The surface this binder covers is a largely hydrophobic patch on a coenzyme Q-binding protein COQ10 START domain-containing protein from Chlorobiaceae. A loop rich in methionine lies beside a helical stretch of aliphatic and aromatic side chains, with a few charged residues at the border. The binder is a 64-residue miniprotein that meets this patch with two helices. All structures and binding outcomes described here come from computation, not from measurement.

The target sequence is: MNLHTKTWVQRLPVPIDVAWDFFSQPGNLARITPPEMMLKAEGGNAGTAIYEGMKLNFVLYPFMMIPVRWTTEIMKVSKPDFFEDRQLSGPYEQWYHRHLFRDIEGGTEMTDIVEYALPFDLFGEVVEALIVGPRLDEVFEYRRCRVAEILGEMASETR

The starting design is: NPKLRATKRGVAFMIRGLRKLIRDLENSDDDGDDSRYMLRMSKAQLRRAVAAYRKLSEIERELQ

Co-folded model of the target and the binder:
Amino acid sequence: MNLHTKTWVQRLPVPIDVAWDFFSQPGNLARITPPEMMLKAEGGNAGTAIYEGMKLNFVLYPFMMIPVRWTTEIMKVSKPDFFEDRQLSGPYEQWYHRHLFRDIEGGTEMTDIVEYALPFDLFGEVVEALIVGPRLDEVFEYRRCRVAEILGEMASETR
Amino acid sequence: NPKLRATKRGVAFMIRGLRKLIRDLENSDDDGDDSRYMLRMSKAQLRRAVAAYRKLSEIERELQ
Repeated sequence: MNLHTKTWVQRLPVPIDVAWDFFSQPGNLARITPPEMMLKAEGGNAGTAIYEGMKLNFVLYPFMMIPVRWTTEIMKVSKPDFFEDRQLSGPYEQWYHRHLFRDIEGGTEMTDIVEYALPFDLFGEVVEALIVGPRLDEVFEYRRCRVAEILGEMASETR
Repeated sequence: NPKLRATKRGVAFMIRGLRKLIRDLENSDDDGDDSRYMLRMSKAQLRRAVAAYRKLSEIERELQ
């Protein structure tokens, strides 16, 4: 089983508590997920903040044609600095997602770290390299764009 | 290799589904922004799936 790690960093012109409140409400996830994934959160957790042990149930179409049920659990919450979730049931062999928030000059730096592994018997490393990895990059680029629309963009010093 | 062949079949299923979705989108009367986005994304996923299928086929030939 090969474990893969992807990291995304985004700088937001809002106080850390504003960033935290946005990302720590599962109901906001659909707003920043590509619409073709048709993500739906199931159960009564759309209007509540996360807490340790909270289970999140989703139905989505990650590759447009096959619905996937995905259950995650919130593992750790350290407001306003980070929260973490892992897959309990879903398409991955492993999935662990860390959401990190740090105060910076003029706003907040938000970091997503995803560690994942595919079922080797079902997908293999070719499928990860050519299909799954690139799709994850696509999903997080959409997320970055939508977050910038909702919470703003910081001015960049360099290109 | 039975695992390699099973993986190839899964990717082939994905390719067939994406081709059908693309045909349906292209034949639709709906040409709005949402439809064009879906078509663009479906085509990108199809290109990746085709590339993966080709690579798996190359690996299969090397194992013979």

In the starting model, the binder's first helix sets T7 against target F123, M14 against target F63 and I131, and F13, L18 and L21 along the target loop from M64 to I66. On the second helix, Y37 and M38 meet target E36, M41 and Q45 reach target M64, and R48 forms a salt bridge with target E138. Further along, A52, K55 and L56 face target V126, L130 and I131. Each round makes a mutation in the best design so far and is judged against that design.

The first round makes A52V, which is predicted to be strongly deleterious. Binder A52, on the second helix, rests its methyl group against target L130 and I131. With valine there, the model cannot place the binder reliably, so there are no new contacts to read. A larger hydrophobic residue might seem suited to such neighbors, but the likely explanation is that the two helices approach too closely to admit a branched side chain.

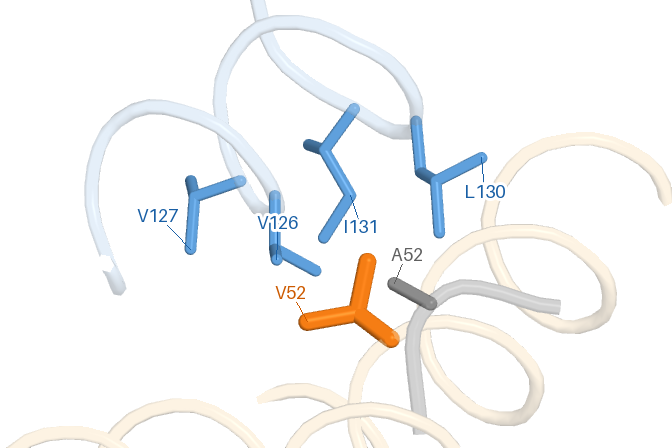
A52V is shown with target V126, V127, L130 and I131, with the old side chain in gray, the new one in orange and the target's residues in blue. These views use one predicted model apiece and draw its polar contacts as dashes; the description keeps to bonds found in a majority of the models.

With A52N at the same position, predicted affinity falls sharply, and again no dependable binding mode emerges. Asparagine would put a polar amide against target L130 and I131, whose side chains offer no hydrogen bonds. Valine and asparagine differ in polarity but are both larger than alanine, so lack of room is the simplest inference that covers both. Alanine stays.

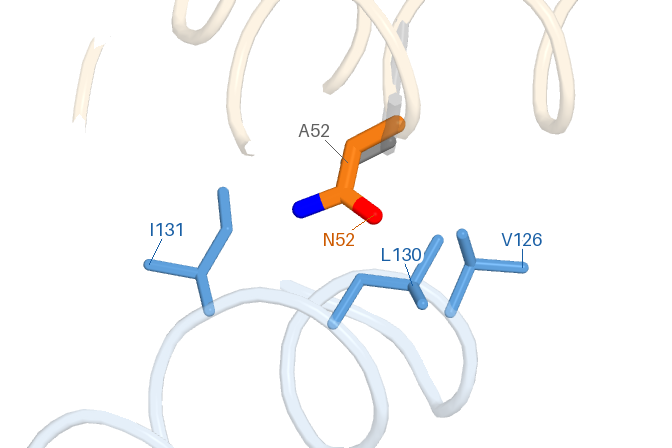
A52N, laid onto the earlier design's pose, is shown with target V126, L130 and I131.

S42A, in the middle of the second helix, is predicted to strengthen binding. The binder's serine only grazes target M64, whereas the alanine sits against it, and binder R48 also gains a contact with target I131. Removing the hydroxyl probably gives the methionine a more suitable nonpolar neighbor, and alanine also favors a helix more than serine does. S42A is carried forward.

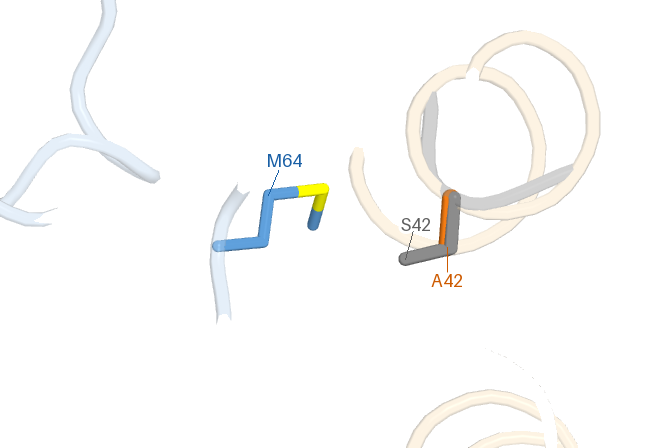
S42A is shown next to target M64.

Near the start of the first helix, L4V is predicted to be neutral. Binder L4 leans on the ring of target F123, and the shorter valine does too. This contact apparently does not need the full reach of leucine, but shortening it brings no advantage, so L4 remains.

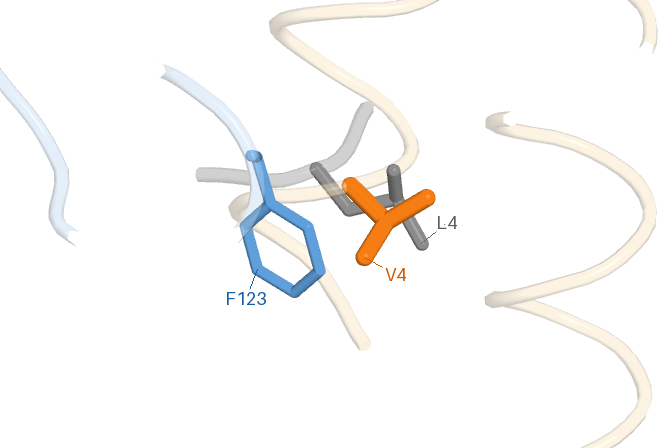
L4V is shown next to target F123.

The next round, Q45F, is expected to hurt. In the best design so far, binder Q45 lies on the second helix against target F63, M64 and R135, and phenylalanine reaches the same residues. The losses appear elsewhere: binder V11 and R48 both part from target I131, and binder Y37 parts from target P35. The rigid ring may nudge the binder out of position, which shows why a mutation must be read across the whole interface. Glutamine is kept.

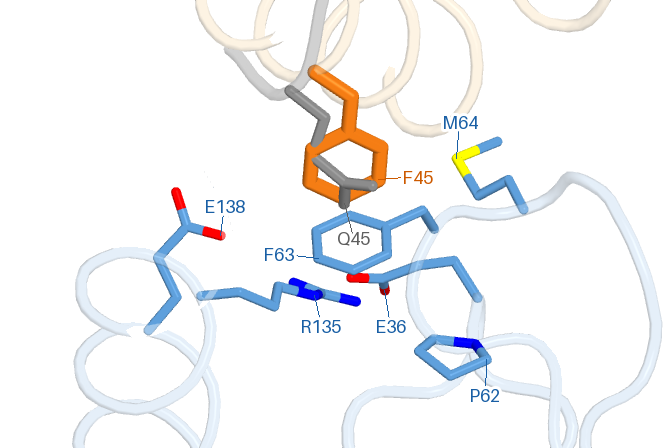
Q45F is shown among target E36, P62, F63, M64, R135 and E138.

The R48Y variant is expected to be a much weaker binder. Binder R48 runs past target I131 and P134 and forms a salt bridge with target E138. Tyrosine touches the same residues, but offers E138 only an uncharged hydrogen bond, while binder Q45 loses its contact with target R135. Since the local neighbors are preserved, the lost charge pairing is the likeliest cause, although the stiffer ring could contribute. Arginine stays.

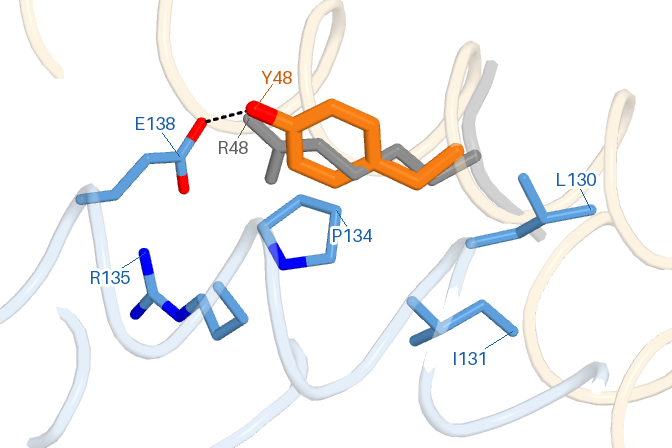
R48Y is shown with target L130, I131, P134, R135 and E138.

N1R leaves predicted affinity about where it was. Binder N1, in the loop segment at the very start of the chain, touches target F123, while the arginine makes no lasting contact with the target. Chain ends are often mobile, and this one seems to contribute little. The mutation is not adopted.

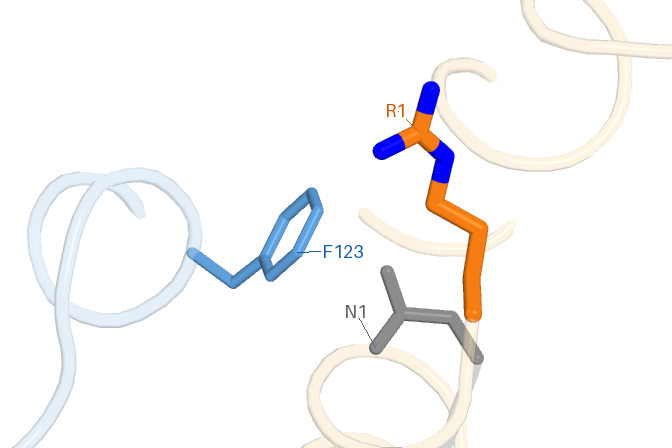
N1R is shown near target F123.

A44I, on the second helix, is predicted to be beneficial. Both the alanine and the isoleucine only brush target E138, so direct contact does not explain the gain. What changes is the neighboring binder residue Q45, which forms a hydrogen bond to E138 and gives up its contacts with target F63 and M64. The bulkier isoleucine may steer the glutamine toward the carboxylate or slightly alter how the helix sits. The best design so far now carries S42A/A44I.

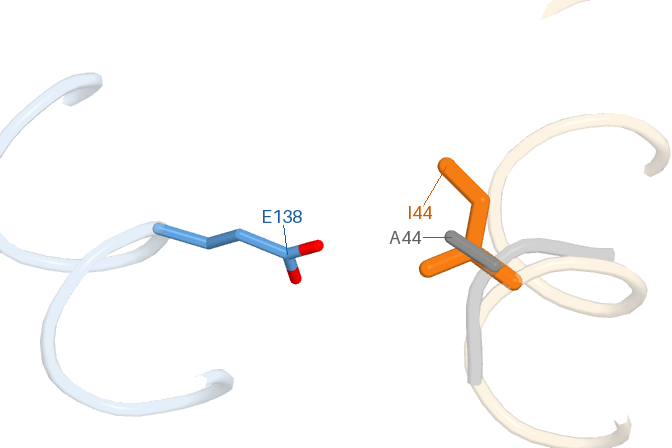
A44I is shown next to target E138.

For F13V, on the first helix, the prediction is essentially no change in binding. Binder F13 lays its ring against target I66, whereas the smaller valine only skims M65 and I66. Giving up the ring at no apparent cost suggests that this contact is peripheral. With nothing gained, phenylalanine remains.

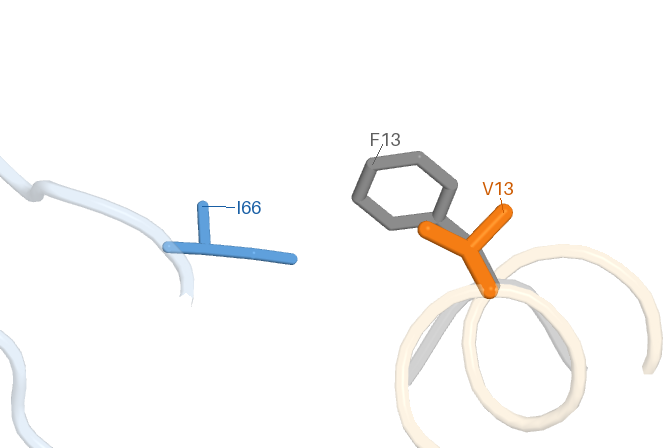
F13V is shown next to target I66.

L4M is expected neither to help nor to hurt. The flexible methionine meets target F123 just as the binder's leucine does. Taken with valine, this suggests that the ring accepts several shapes of nonpolar partner at this end of the first helix. Leucine is retained.

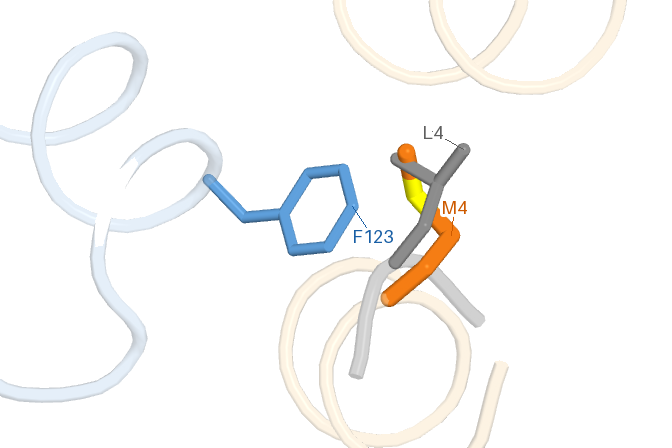
L4M is shown next to target F123.

Enlarging the binder's ring with F13W is predicted to have little effect. Tryptophan contacts target I66, as phenylalanine does, and finds no additional partner. Extra hydrophobic area generally pays only when the target can bury it, which does not seem to happen here. The best design so far is unchanged.

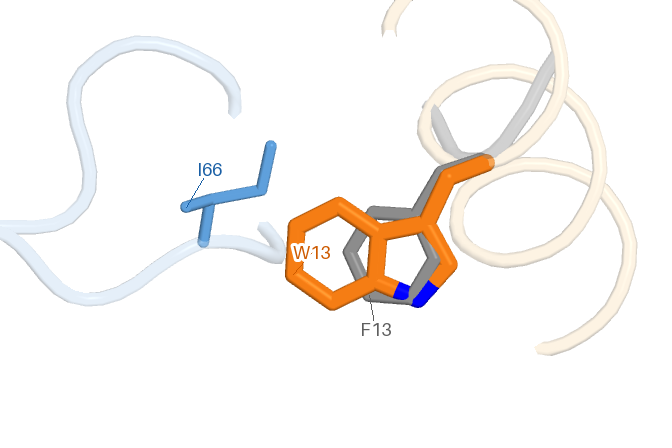
F13W is shown next to target I66.

With Y37R, early in the second helix, predicted affinity rises. Binder Y37 lies against target P35 and E36 and forms a hydrogen bond to E36. Arginine keeps both neighbors, turns the hydrogen bond into a salt bridge and also reaches target Y142. Elsewhere, binder M41 gains contacts with target E36 and E138, binder Q45 returns to target F63, and binder R48 loses target I131. A long, positively charged side chain plausibly suits this acidic edge, pairing with the glutamate while its stem covers the nearby surface. Y37R joins S42A/A44I.

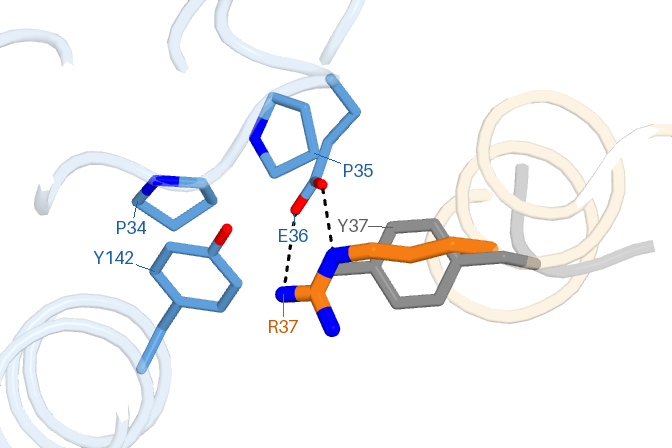
Y37R is shown with target P34, P35, E36 and Y142.

F13W, now made in the design containing R37, is predicted to be neutral. In this background binder F13 touches both M65 and I66 of the target, while tryptophan touches only I66. A mutation can behave differently once other positions change, but the larger ring still brings no advantage and is not kept.

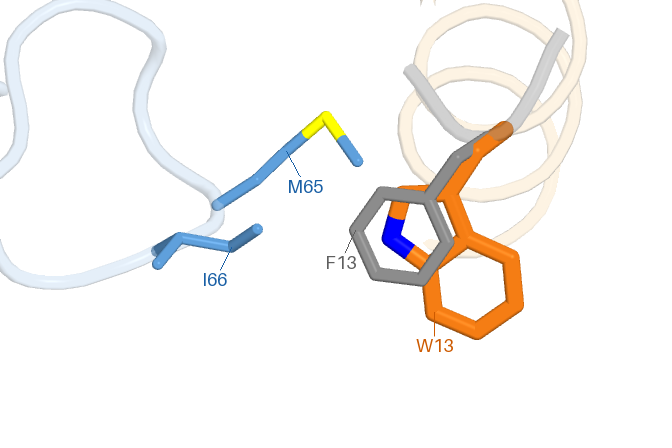
F13W is shown with target M65 and I66.

Reversing a charge with K55E makes no appreciable difference to predicted binding. Binder K55, toward the end of the second helix, rests against target V126, and so does the glutamate. Valine has no charge to pair with, so the contact probably uses the hydrocarbon stem that both side chains share. Lysine stays.

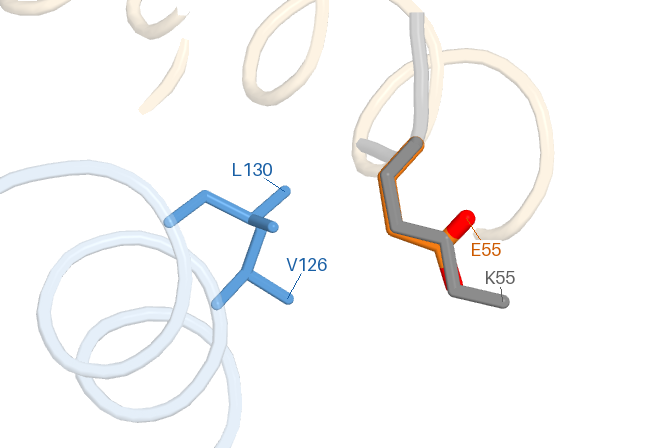
K55E is shown with target V126 and L130.

The F13M variant is expected to bind about as well as the best design so far. The binder's phenylalanine contacts target M65 and I66, while methionine makes only glancing contact with M65. Valine, tryptophan and methionine all give similar predictions, so this position appears to be indifferent to the size and shape of its nonpolar side chain. F13 is retained.

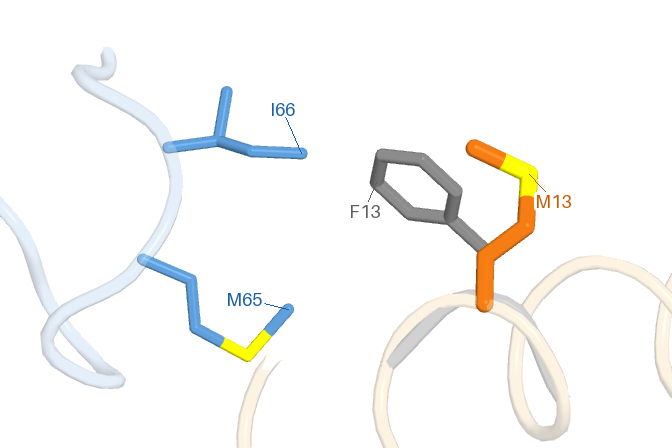
F13M is shown with target M65 and I66.

R48I is predicted to weaken binding greatly. Binder R48 lies against target P134 and holds its salt bridge with target E138; with isoleucine in its place, the model finds no trustworthy arrangement of the complex. Isoleucine is short, branched and unable to pair with a carboxylate. Both it and tyrosine remove the positive charge, which supports the inference that the salt bridge anchors this part of the interface. The mutation is discarded.

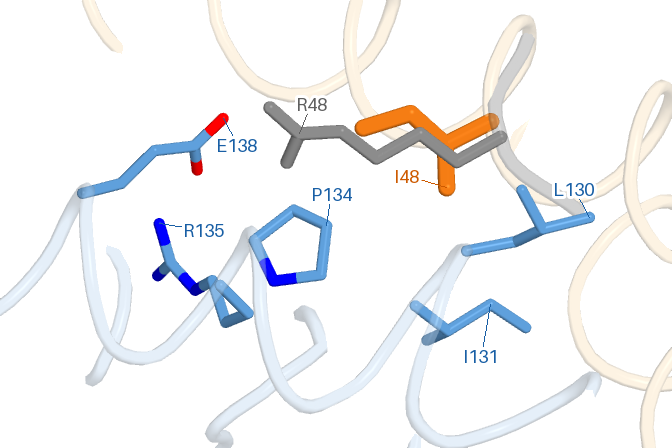
R48I is shown with target L130, I131, P134, R135 and E138.

The best design overall carries Y37R/S42A/A44I, all on the second helix. It is expected to be a much stronger binder than the starting design, and its interface is modelled with confidence.

Its sequence is: NPKLRATKRGVAFMIRGLRKLIRDLENSDDDGDDSRRMLRMAKIQLRRAVAAYRKLSEIERELQ

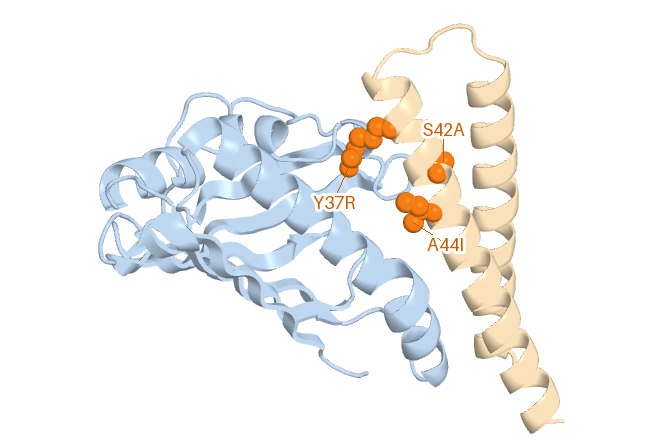
The final complex is shown with the target in pale blue, the binder in pale orange and the side chains that differ from the start as orange spheres.

For this target, the predictions favor a close nonpolar fit bordered by positive charges that reach its glutamates. On the binder, that means arginine at 48 for target E138 and arginine at 37 for target E36. It also means alanine at 52, against target L130 and I131, and at 42, against target M64. Glutamine at 45 can form a hydrogen bond to target E138, and isoleucine is preferred to alanine at 44, probably for an indirect reason. Binder M14, L18, L21, M38, M41 and L56 supply much of the remaining hydrophobic contact in the model, though no round tests them.

Binder positions 1, 4, 13 and 55 tolerate the replacements tried but gain nothing from them. The changes the predictions argue against all lie on the binder's second helix: a larger side chain at 52, an uncharged one at 48 and a phenylalanine ring at 45.